# Designing a nanobody against thioredoxin 1: a step-by-step review

The target is thioredoxin 1 from Bacteria, and the binder is a nanobody; residues are numbered sequentially along each chain as shown.

Target sequence: MAFEPDQTPPTRDELDKTTGTVVVQFGTGWCGYCNRFAPIFERLVKQYPDVQPIWVEDGPGRVLGRTFKVKLWPTLVFLKDGKVVTQLVRPTEAEAAAAFAEITS

Starting nanobody: QVQLVESGGGLVQAGGSLRLSCAASGSISSILLMGWYRQAPGKERELVAAILSEGDTKYADSVKGRFTISRDNAKNTVYLQMNSLKPEDTAVYYCNFDIVLEVGGEEELFDYWGKGTPVTVSS

The two are predicted to dock like this:
């Protein structure tokens, strides 16, 4: 499923309290790297149904990405039971796939 | 320690043009986003245009085709070329940068805002 950048994001506290496996993608709909990565992310999300995807709009005044020290888009943050396992900045398909496989193993 | 300085505002007749500039000073690792917002009296501040380090741009619908944003990475400077100005473009224009700074050995992203430059478009 495509993620809409205008959805209300979770708070950091809400993410820290999640259980299971979550991936958060930070970016914006007008970022070229984000748009080129979108079909890769969609395929991986479908391949790993146990990983819950969350897309978060980032930009001026947006605070959640700052709590993860996001500084480039897209950035993927992988959480297991509320703990950050890995964080990828502008990953290739291979790098993203490896992270999905790792967090589900 | 980082400061943003806008210039290029002023009074112009409808149909005219202005070019706004905004430069960042200080010790800066990189700048992810440079943008322009505006706020007219009694209205909320709105995005006018933004440009990413890779050149991707976004414009408000009300300015598409009339305004052009550009950046000079060597000078840490953003420009807004405003053509075919209308009285409705009258506002204070603020530049905004998302700047990567090194803090304690790690790079972090921070939002910076200029003080604003007034633009008045007379009929």
């Amino acid at each position: 499923m495509a993620f809409e950048p205008d959805q209300t994001p979770p708070t950091r506290d809400e993410l820290d309290k999640t259980t299971g496996t979550v991936v958060v993608q930070f970016g914006t709909g007008w970022c070229g790297y984000c748009n080129r990565f979108a079909p890769i992310f969609e395929r991986l999300v479908k391949q790993y149904p146990d990983v819950q995807p969350i897309w978060v709009e980032d930009g001026p005044g947006r605070v959640l990405g700052r709590t993860f020290k996001v500084k480039l888009w897209p950035t993927l943050v992988f959480l297991k039971d509320g703990k950050v396992v890995t964080q990828l900045v502008r990953p290739t398909e291979a790098e993203a796939a490896a992270a999905f496989a790792e967090i589900t193993s | 320690q980082v400061q943003l300085v806008e210039s290029g505002g002023g009074l112009v007749q409808a149909g005219g043009s202005l070019r706004l500039s905004c430069a960042a000073s200080g010790s800066i690792s990189s700048i992810l986003l440079m943008g322009w917002y505006r706020q007219a009296p009694g209205k909320e501040r709105e995005l006018v245009a933004a440009i990413l380090s890779e050149g991707d741009t976004k414009y408000a619908d009300s300015v598409k085709g009339r305004f052009t944003i550009s950046r000079d990475n060597a000078k840490n400077t953003v420009y807004l070329q405003m053509n075919s100005l209308k009285p409705e473009d009258t506002a204070v224009y603020y530049c905004n940068f998302d700047i990567v700074l090194e803090v304690g050995g790690e790079e972090e992203l921070f939002d910076y805002w200029g003080k604003g430059t007034p633009v008045t478009v007379s009929s």

Every structure, contact and binding outcome described here was computed, not measured, and would need testing at the bench.

## Step 1: aspartate 98 to serine

Affinity for the target after aspartate 98 to serine was predicted to be improved, and the variant became the best design so far. Position 98 lies in CDR3, where the aspartate had formed a salt bridge with the target's Arg66. The serine gave that up and made only a marginal contact with the target's Pro60. Losing a charge pair would normally count against a change. A possible reason it did not is that the binder's Asp111 still paired with Arg66 in the model, so the second acid may have been dispensable.

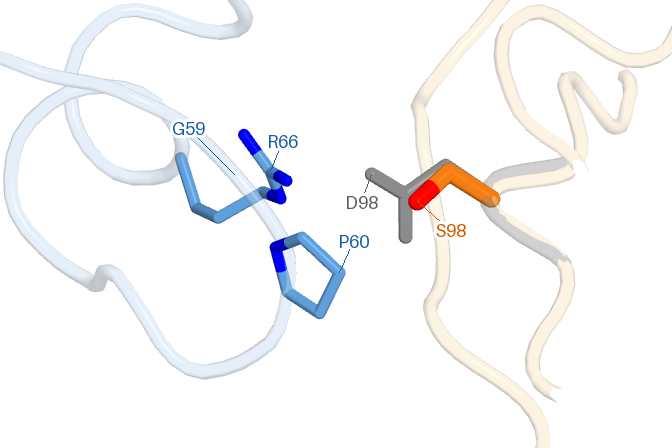
Close-up of aspartate 98 to serine, with the old side chain in gray, the new one in orange and the target's Gly59, Pro60 and Arg66 in blue. Only one of the repeated predictions is pictured each time, with dashes for its possible hydrogen bonds; the description keeps to bonds found in a majority of the models.

## Step 2: glutamate 108 to aspartate, with phenylalanine 110 to tyrosine

Glutamate 108 to aspartate and phenylalanine 110 to tyrosine, made together, yielded a binder predicted to grip the target more firmly than the best design so far, and both were carried forward. Both positions are in CDR3. Asp108 kept what Glu108 had, contact and a salt bridge with the target's Lys69. Residue 110 had no lasting contact with the target before or after. Nearby, Glu107 exchanged its salt bridge with the target's Lys71 for a hydrogen bond from its own backbone to that lysine, and Asp111 lost its salt bridge with Arg66. These contacts do not account for the gain, and it cannot be assigned to either change alone.

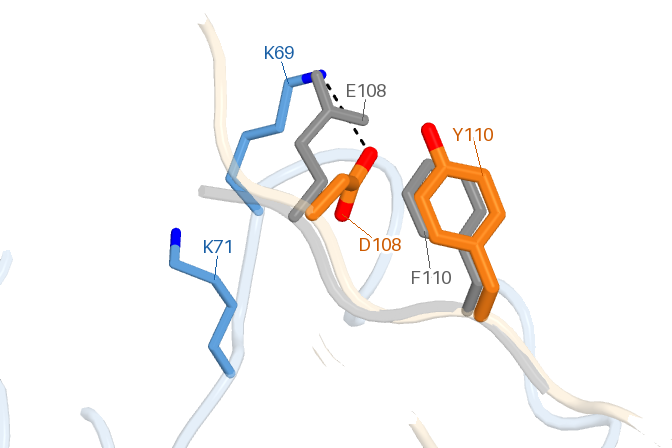
Close-up of glutamate 108 to aspartate and phenylalanine 110 to tyrosine, with the target's Lys69 and Lys71.

## Step 3: lysine 58 to isoleucine

Were the binder to take on lysine 58 to isoleucine, the predicted result would be a large loss of binding, so the best design so far stood. Lys58, in CDR2, had rested against the target's Trp30. With isoleucine in its place, the modelling did not settle on a trustworthy arrangement of the two proteins, so there are no new contacts to compare. Isoleucine is greasy enough to sit near a tryptophan, but it lacks lysine's positive charge and its length, and one or both may have mattered here.

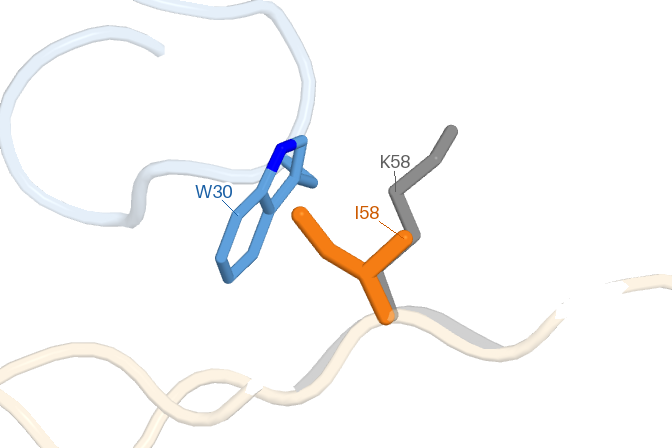
Close-up of lysine 58 to isoleucine near the target's Trp30, with the variant laid onto the earlier design's pose.

## Step 4: glutamate 54 to serine, with aspartate 108 to valine

Once glutamate 54 to serine and aspartate 108 to valine were both in the sequence, affinity was predicted to be much lower, and neither was kept. Glu54, in CDR2, had touched the target's Tyr33 and formed a salt bridge with its Arg90; Ser54 kept only the tyrosine contact. In CDR3, Val108 lost both the contact and the salt bridge that Asp108 had made with Lys69. Glu107 regained its salt bridge with Lys71 but lost its backbone hydrogen bond there. The likely cause is the loss of two acids that faced basic target residues, though the pair does not show which loss cost more.

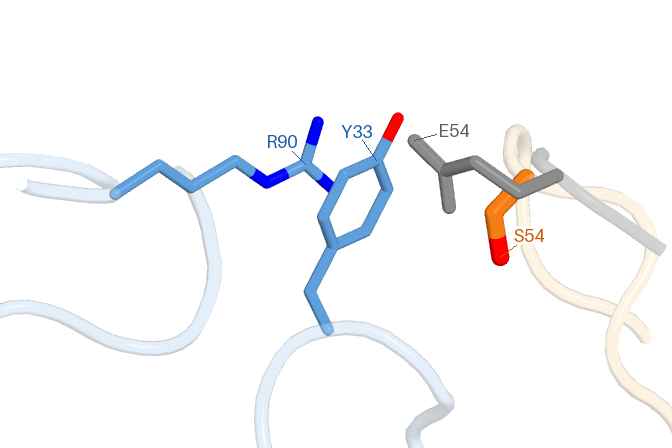
Close-up of glutamate 54 to serine, with the target's Tyr33 and Arg90.

## Step 5: leucine 32 to arginine, with alanine 50 to valine

Affinity for the target after leucine 32 to arginine and alanine 50 to valine was predicted to be sharply reduced, and the best design so far was unchanged. Leu32, in CDR1, had packed against the target's Trp73. Arg32 instead reached the backbone of Lys71 with a hydrogen bond and lay against Leu72, but it also came close to the target's Arg90, which carries the same charge. Val50, in CDR2, still touched Trp30, as Ala50 had. Elsewhere Leu33 lost its contacts with Trp30 and Trp73, and Glu107 its contact with Lys71, while Asp56 gained one with Trp30. Repulsion between the two arginines is a plausible contributor, but the valine may share the blame.

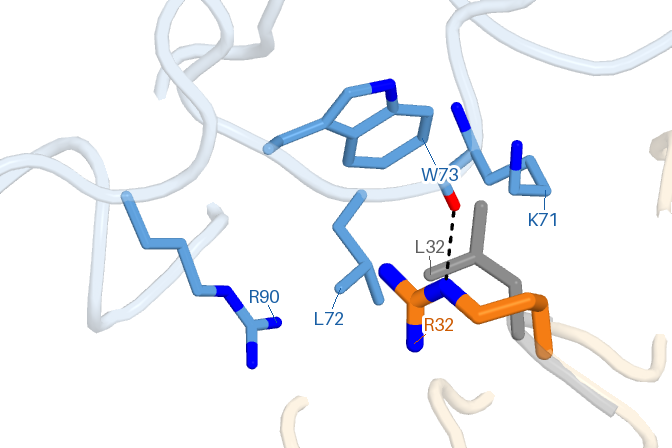
Close-up of leucine 32 to arginine, with the target's Lys71, Leu72, Trp73 and Arg90.

## Step 6: serine 98 to valine

Serine 98 to valine yielded a binder predicted to grip the target far less firmly than the best design so far, and serine stayed. On contacts alone this is surprising. Val98 packed properly against Pro60, where Ser98 had made only slight contact, and Asp111 recovered its salt bridge with Arg66. The listed contacts therefore do not explain the drop. At most, they suggest that a bulkier, nonpolar side chain is poorly suited to this spot in CDR3, even beside a proline.

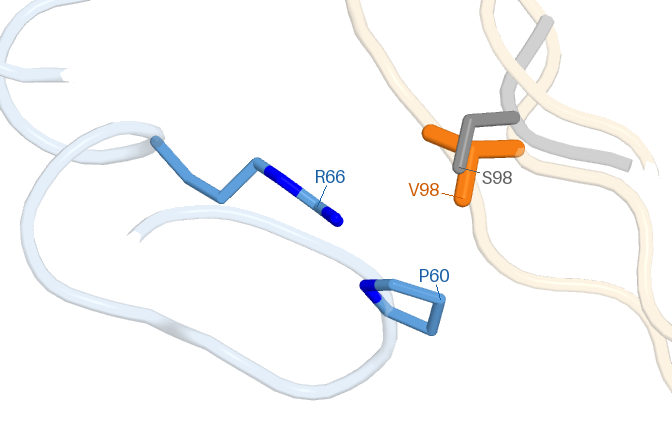
Close-up of serine 98 to valine, with the target's Pro60 and Arg66.

## Step 7: asparagine 96 to leucine

Were the binder to take on asparagine 96 to leucine, the predicted result would be an improvement in binding; the change was carried forward in a new best design so far. Residue 96, early in CDR3, lay against Pro60 both before and after. The only other listed difference was that Leu33 no longer touched Trp73. Leucine is nonpolar where asparagine is polar, so it is probably the better match for the proline's greasy surface.

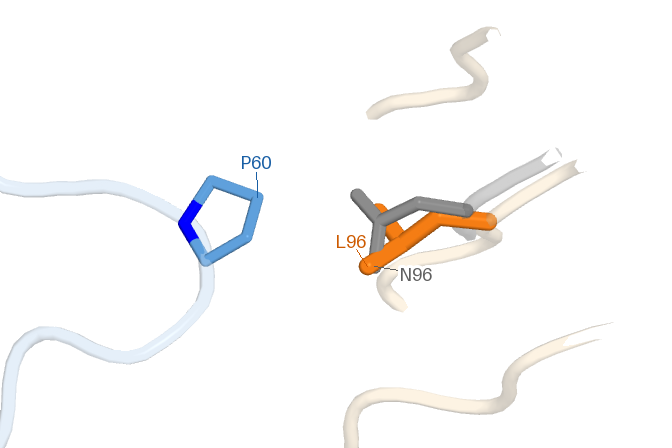
Close-up of asparagine 96 to leucine, with the target's Pro60.

## Step 8: serine 98 to glycine, with aspartate 111 to asparagine

Once serine 98 to glycine and aspartate 111 to asparagine were in the sequence, affinity was predicted to be much lower, and both were dropped. Gly98 lost the slight touch on Pro60 that serine had made. Asp111, also in CDR3, had packed on Pro60 and hydrogen-bonded through its side chain to the backbone of the target's Gly61; Asn111 kept only faint contact with those two residues. Asparagine is close to aspartate in size but carries no charge, which may be why it was a poor stand-in. The two effects cannot be separated.

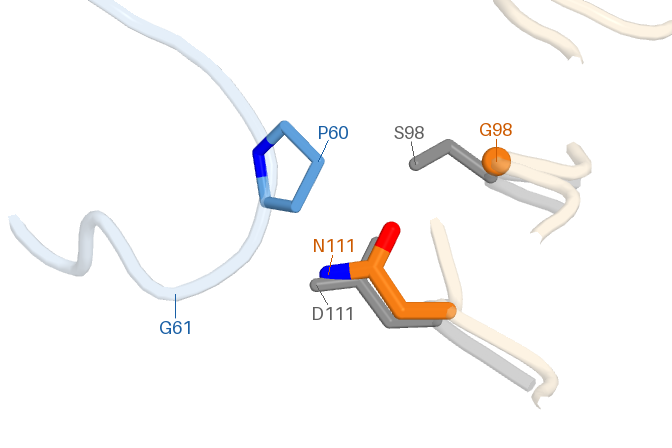
Close-up of aspartate 111 to asparagine and serine 98 to glycine, with the target's Pro60 and Gly61.

## Step 9: glutamate 106 to aspartate

Affinity for the target after glutamate 106 to aspartate was predicted to be about unchanged, so the best design so far kept its glutamate. Glu106, in CDR3, had formed a salt bridge with Lys69. The shorter aspartate made no lasting contact. In the same model, Leu109 gained a hydrogen bond from its backbone to Arg66, and Asp111 a salt bridge with that arginine. Lys69 also still had Asp108 as a partner, which may be why losing one acid cost so little.

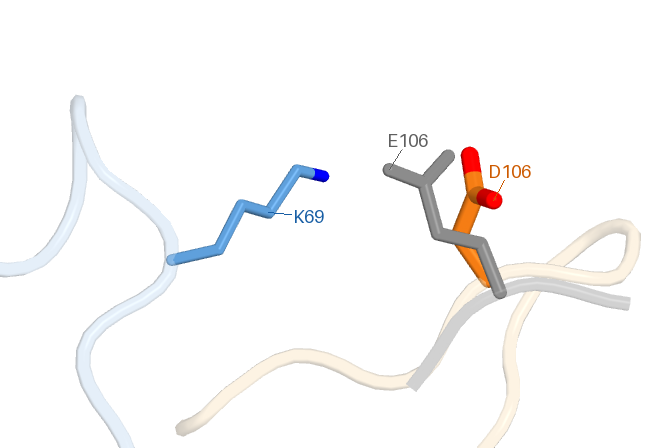
Close-up of glutamate 106 to aspartate, with the target's Lys69.

## Step 10: lysine 58 to phenylalanine

Lysine 58 to phenylalanine yielded a binder predicted to grip the target far less firmly than the best design so far, and it was not kept. Phe58 still lay against Trp30, as Lys58 had, and Leu33 regained contact with Trp73, while Asp56 lost its packing on the target's Cys31. An aromatic ring facing a tryptophan looks attractive, yet touching Trp30 was evidently not enough. As with isoleucine here, the positive charge was gone, and that may be the shared weakness.

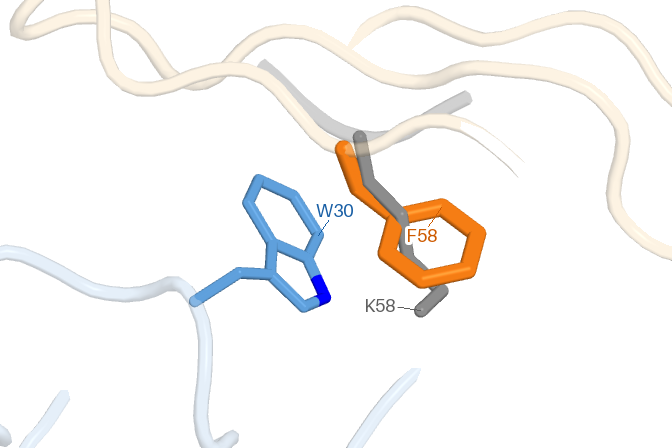
Close-up of lysine 58 to phenylalanine, with the target's Trp30.

## Step 11: aspartate 111 to leucine

Were the binder to take on aspartate 111 to leucine, the predicted result would be a loss of binding, plain but not among the largest. The best design so far was kept. Leu111 still packed on Pro60 but could not replace the side-chain hydrogen bond to the backbone of Gly61. Leucine has no polar group with which to make one, and that is the simplest explanation.

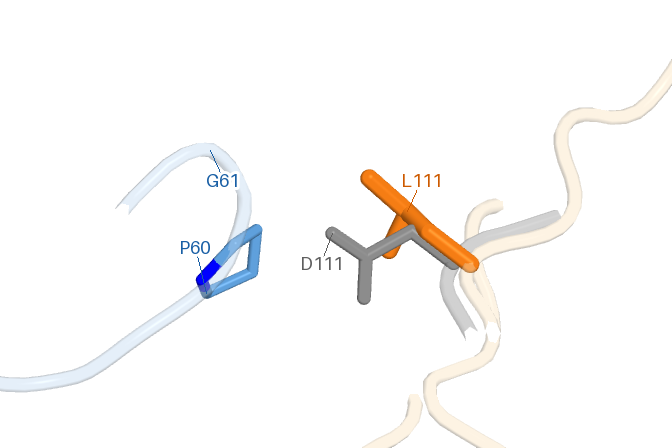
Close-up of aspartate 111 to leucine, with the target's Pro60 and Gly61.

## Step 12: serine 98 to glutamate

Once serine 98 to glutamate was in the sequence, affinity was predicted to be much lower, and serine remained. Glu98 packed on Pro60 and formed a salt bridge with Arg66, seemingly a richer set of contacts than serine's. In exchange, Asp111 lost its packing on Pro60. The larger acid may have crowded its neighbor, but the contacts do not settle the matter. They do agree with the first step in one respect: a charge pair with Arg66 from position 98 did not bring a predicted benefit.

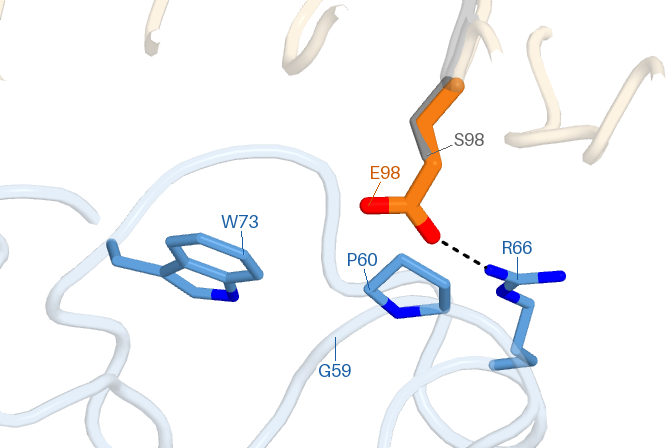
Close-up of serine 98 to glutamate, with the target's Gly59, Pro60, Arg66 and Trp73.

## Step 13: aspartate 111 to phenylalanine

Affinity for the target after aspartate 111 to phenylalanine was predicted to be greatly reduced, and the change was left out. Phe111 spread over Gly59, Pro60 and Arg66 of the target, covering more than aspartate had, but the hydrogen bond to the backbone of Gly61 was gone. As with leucine, added nonpolar contact did not make up for a lost polar one.

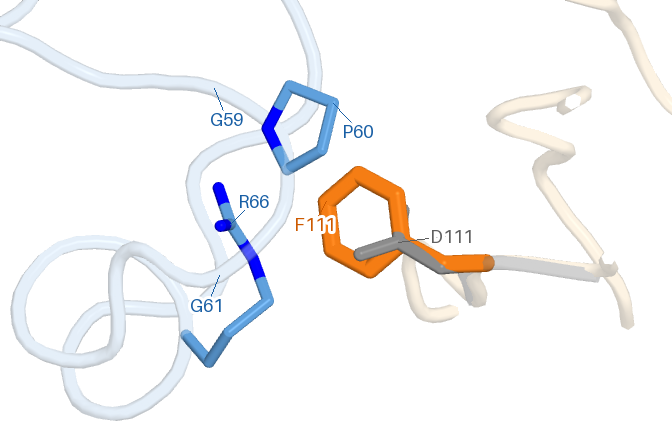
Close-up of aspartate 111 to phenylalanine, with the target's Gly59, Pro60, Gly61 and Arg66.

## Step 14: aspartate 111 to tyrosine

Aspartate 111 to tyrosine yielded a binder predicted to grip the target less firmly than the best design so far, a plain loss, and aspartate stayed. Tyr111 packed on Gly59, Pro60 and Arg66, and its side chain hydrogen-bonded to Arg66 and to the backbone of Gly59. What it lacked was the bond to Gly61 and aspartate's negative charge. New polar contacts nearby were apparently no substitute.

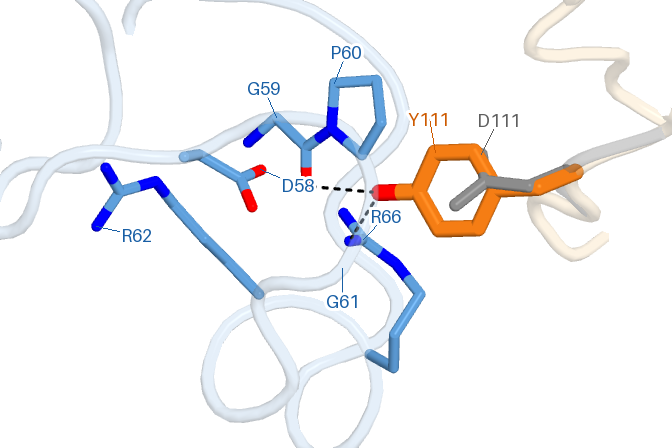
Close-up of aspartate 111 to tyrosine, with the target's Asp58, Gly59, Pro60, Gly61, Arg62 and Arg66.

## Step 15: aspartate 56 to tryptophan, with leucine 109 to aspartate

Were the binder to take on aspartate 56 to tryptophan and leucine 109 to aspartate, the predicted result would be a large loss of binding; both were rejected. Asp56, in CDR2, had packed on Cys31 and hydrogen-bonded through its side chain to the backbone of the target's Gly32. Trp56 covered Cys31, Gly32 and Tyr33 but lost that bond. In CDR3, Leu109 had only brushed Arg66, Val70 and Lys71, whereas Asp109 formed a salt bridge with Arg66, as did Asp111. Leu32 lost contact with Leu72, and Glu107 with Lys71. The missing Gly32 bond is a reasonable suspect, but the two changes were never separated.

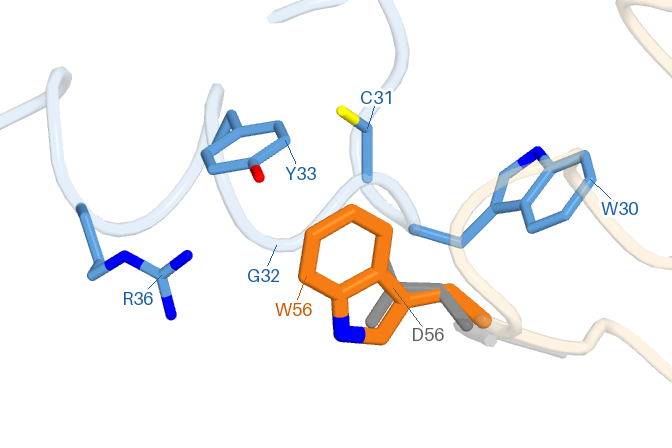
Close-up of aspartate 56 to tryptophan, with the target's Trp30, Cys31, Gly32, Tyr33 and Arg36.

## Step 16: lysine 58 to isoleucine, now beside leucine 96

Once lysine 58 to isoleucine was in the sequence again, this time with Leu96 present, affinity was predicted to be much lower, and lysine was kept. Lys58 had still been resting on Trp30. As before, the model of the isoleucine variant gave no reliable placement, so its contacts cannot be read. The repeat suggests that the problem did not depend on whether residue 96 was asparagine or leucine.

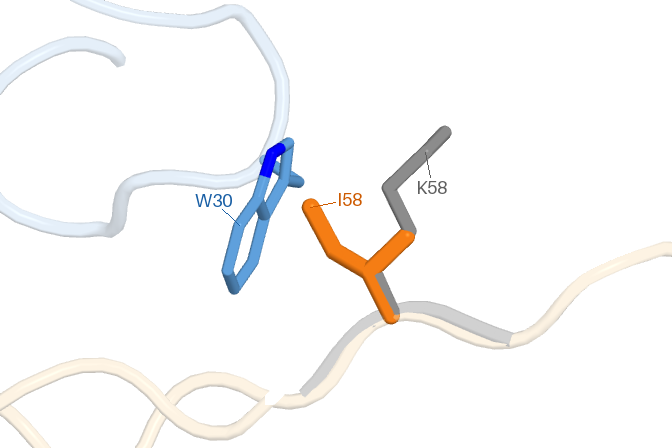
Close-up of lysine 58 to isoleucine beside the target's Trp30, with the variant laid onto the earlier design's pose.

## Step 17: glutamate 106 to glutamine

Affinity for the target after glutamate 106 to glutamine was predicted to be about unchanged, and glutamate was retained. Gln106, similar in size but uncharged, lost the salt bridge with Lys69 and found no lasting contact, while Asp56 gained contact with Trp30. As with aspartate at this position, Asp108 was still there to pair with Lys69, which may explain the tolerance.

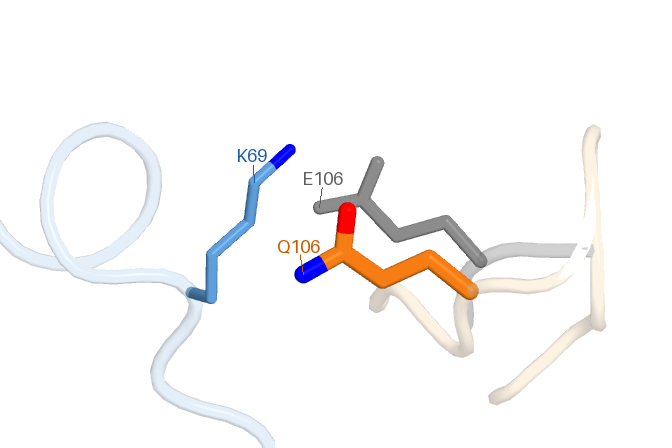
Close-up of glutamate 106 to glutamine, with the target's Lys69.

## Step 18: leucine 109 to methionine

Leucine 109 to methionine yielded a binder predicted to grip the target about as firmly as the best design so far, so leucine stayed. Met109 packed more fully on Arg66 and Lys71 than Leu109 had, and Asp111 gained a salt bridge with Arg66, but Leu32 lost contact with Leu72. Both side chains are nonpolar and of similar size, in keeping with so small an effect.

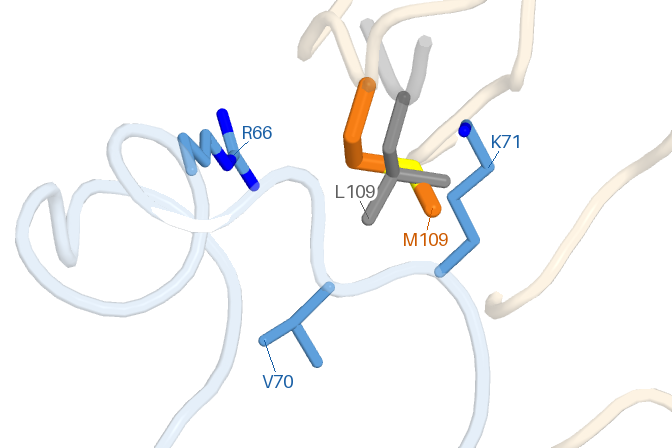
Close-up of leucine 109 to methionine, with the target's Arg66, Val70 and Lys71.

The overall best was therefore the design from step 7, which carries Leu96, Ser98, Asp108 and Tyr110. It was predicted to bind far better than the starting nanobody.

Final nanobody: QVQLVESGGGLVQAGGSLRLSCAASGSISSILLMGWYRQAPGKERELVAAILSEGDTKYADSVKGRFTISRDNAKNTVYLQMNSLKPEDTAVYYCLFSIVLEVGGEEDLYDYWGKGTPVTVSS

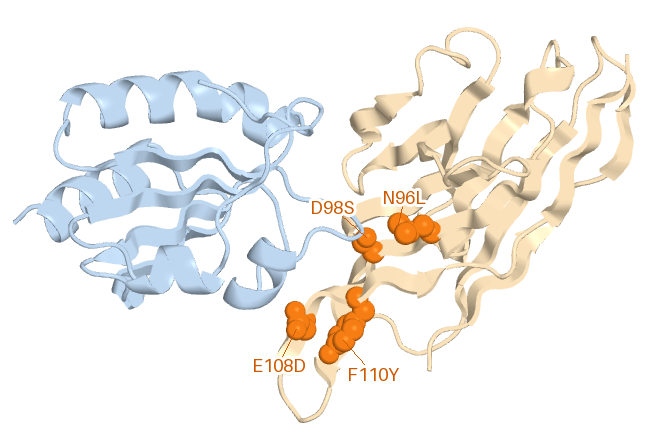
The whole final complex, with the target in pale blue, the binder in pale orange and the side chains that differ from the start as orange spheres.

## What this target wants from a binder

The predictions favor a nonpolar center with acids around it. In the final model, Leu32, Leu33, Ala50 and Leu52 gather around the target's Trp30 and Trp73, and Leu96 covers Pro60. Leu33 and Leu52 were never changed, so their importance is inferred from contacts alone. Arginine at 32 looks unwise near Arg90, although it was tried only alongside valine 50.

The basic residues Arg90, Lys69 and Lys71 call for acids. Glu54 and Asp108 are worth keeping, though they were weakened only together. Position 106 is more forgiving: glutamate, aspartate and glutamine were predicted to perform about equally.

Asp111 has the clearest case. Leucine, phenylalanine and tyrosine each lowered predicted affinity, and all lost the bond to the backbone of Gly61; asparagine also fared badly, but in company with glycine 98. Asp56 may play a similar role at Gly32, on weaker evidence. Lys58 should stay, since neither isoleucine nor phenylalanine was tolerated.

Position 98 favors a small, polar serine. Aspartate, valine and glutamate all ranked below it, even when they made more contact. At 109, leucine and methionine were interchangeable, while aspartate was tested only in a losing pair.

The broader caution is against trading a well-placed polar contact for nonpolar bulk, or counting contacts as if each were worth the same. In these predictions, several variants that touched more of the target were expected to bind it less well.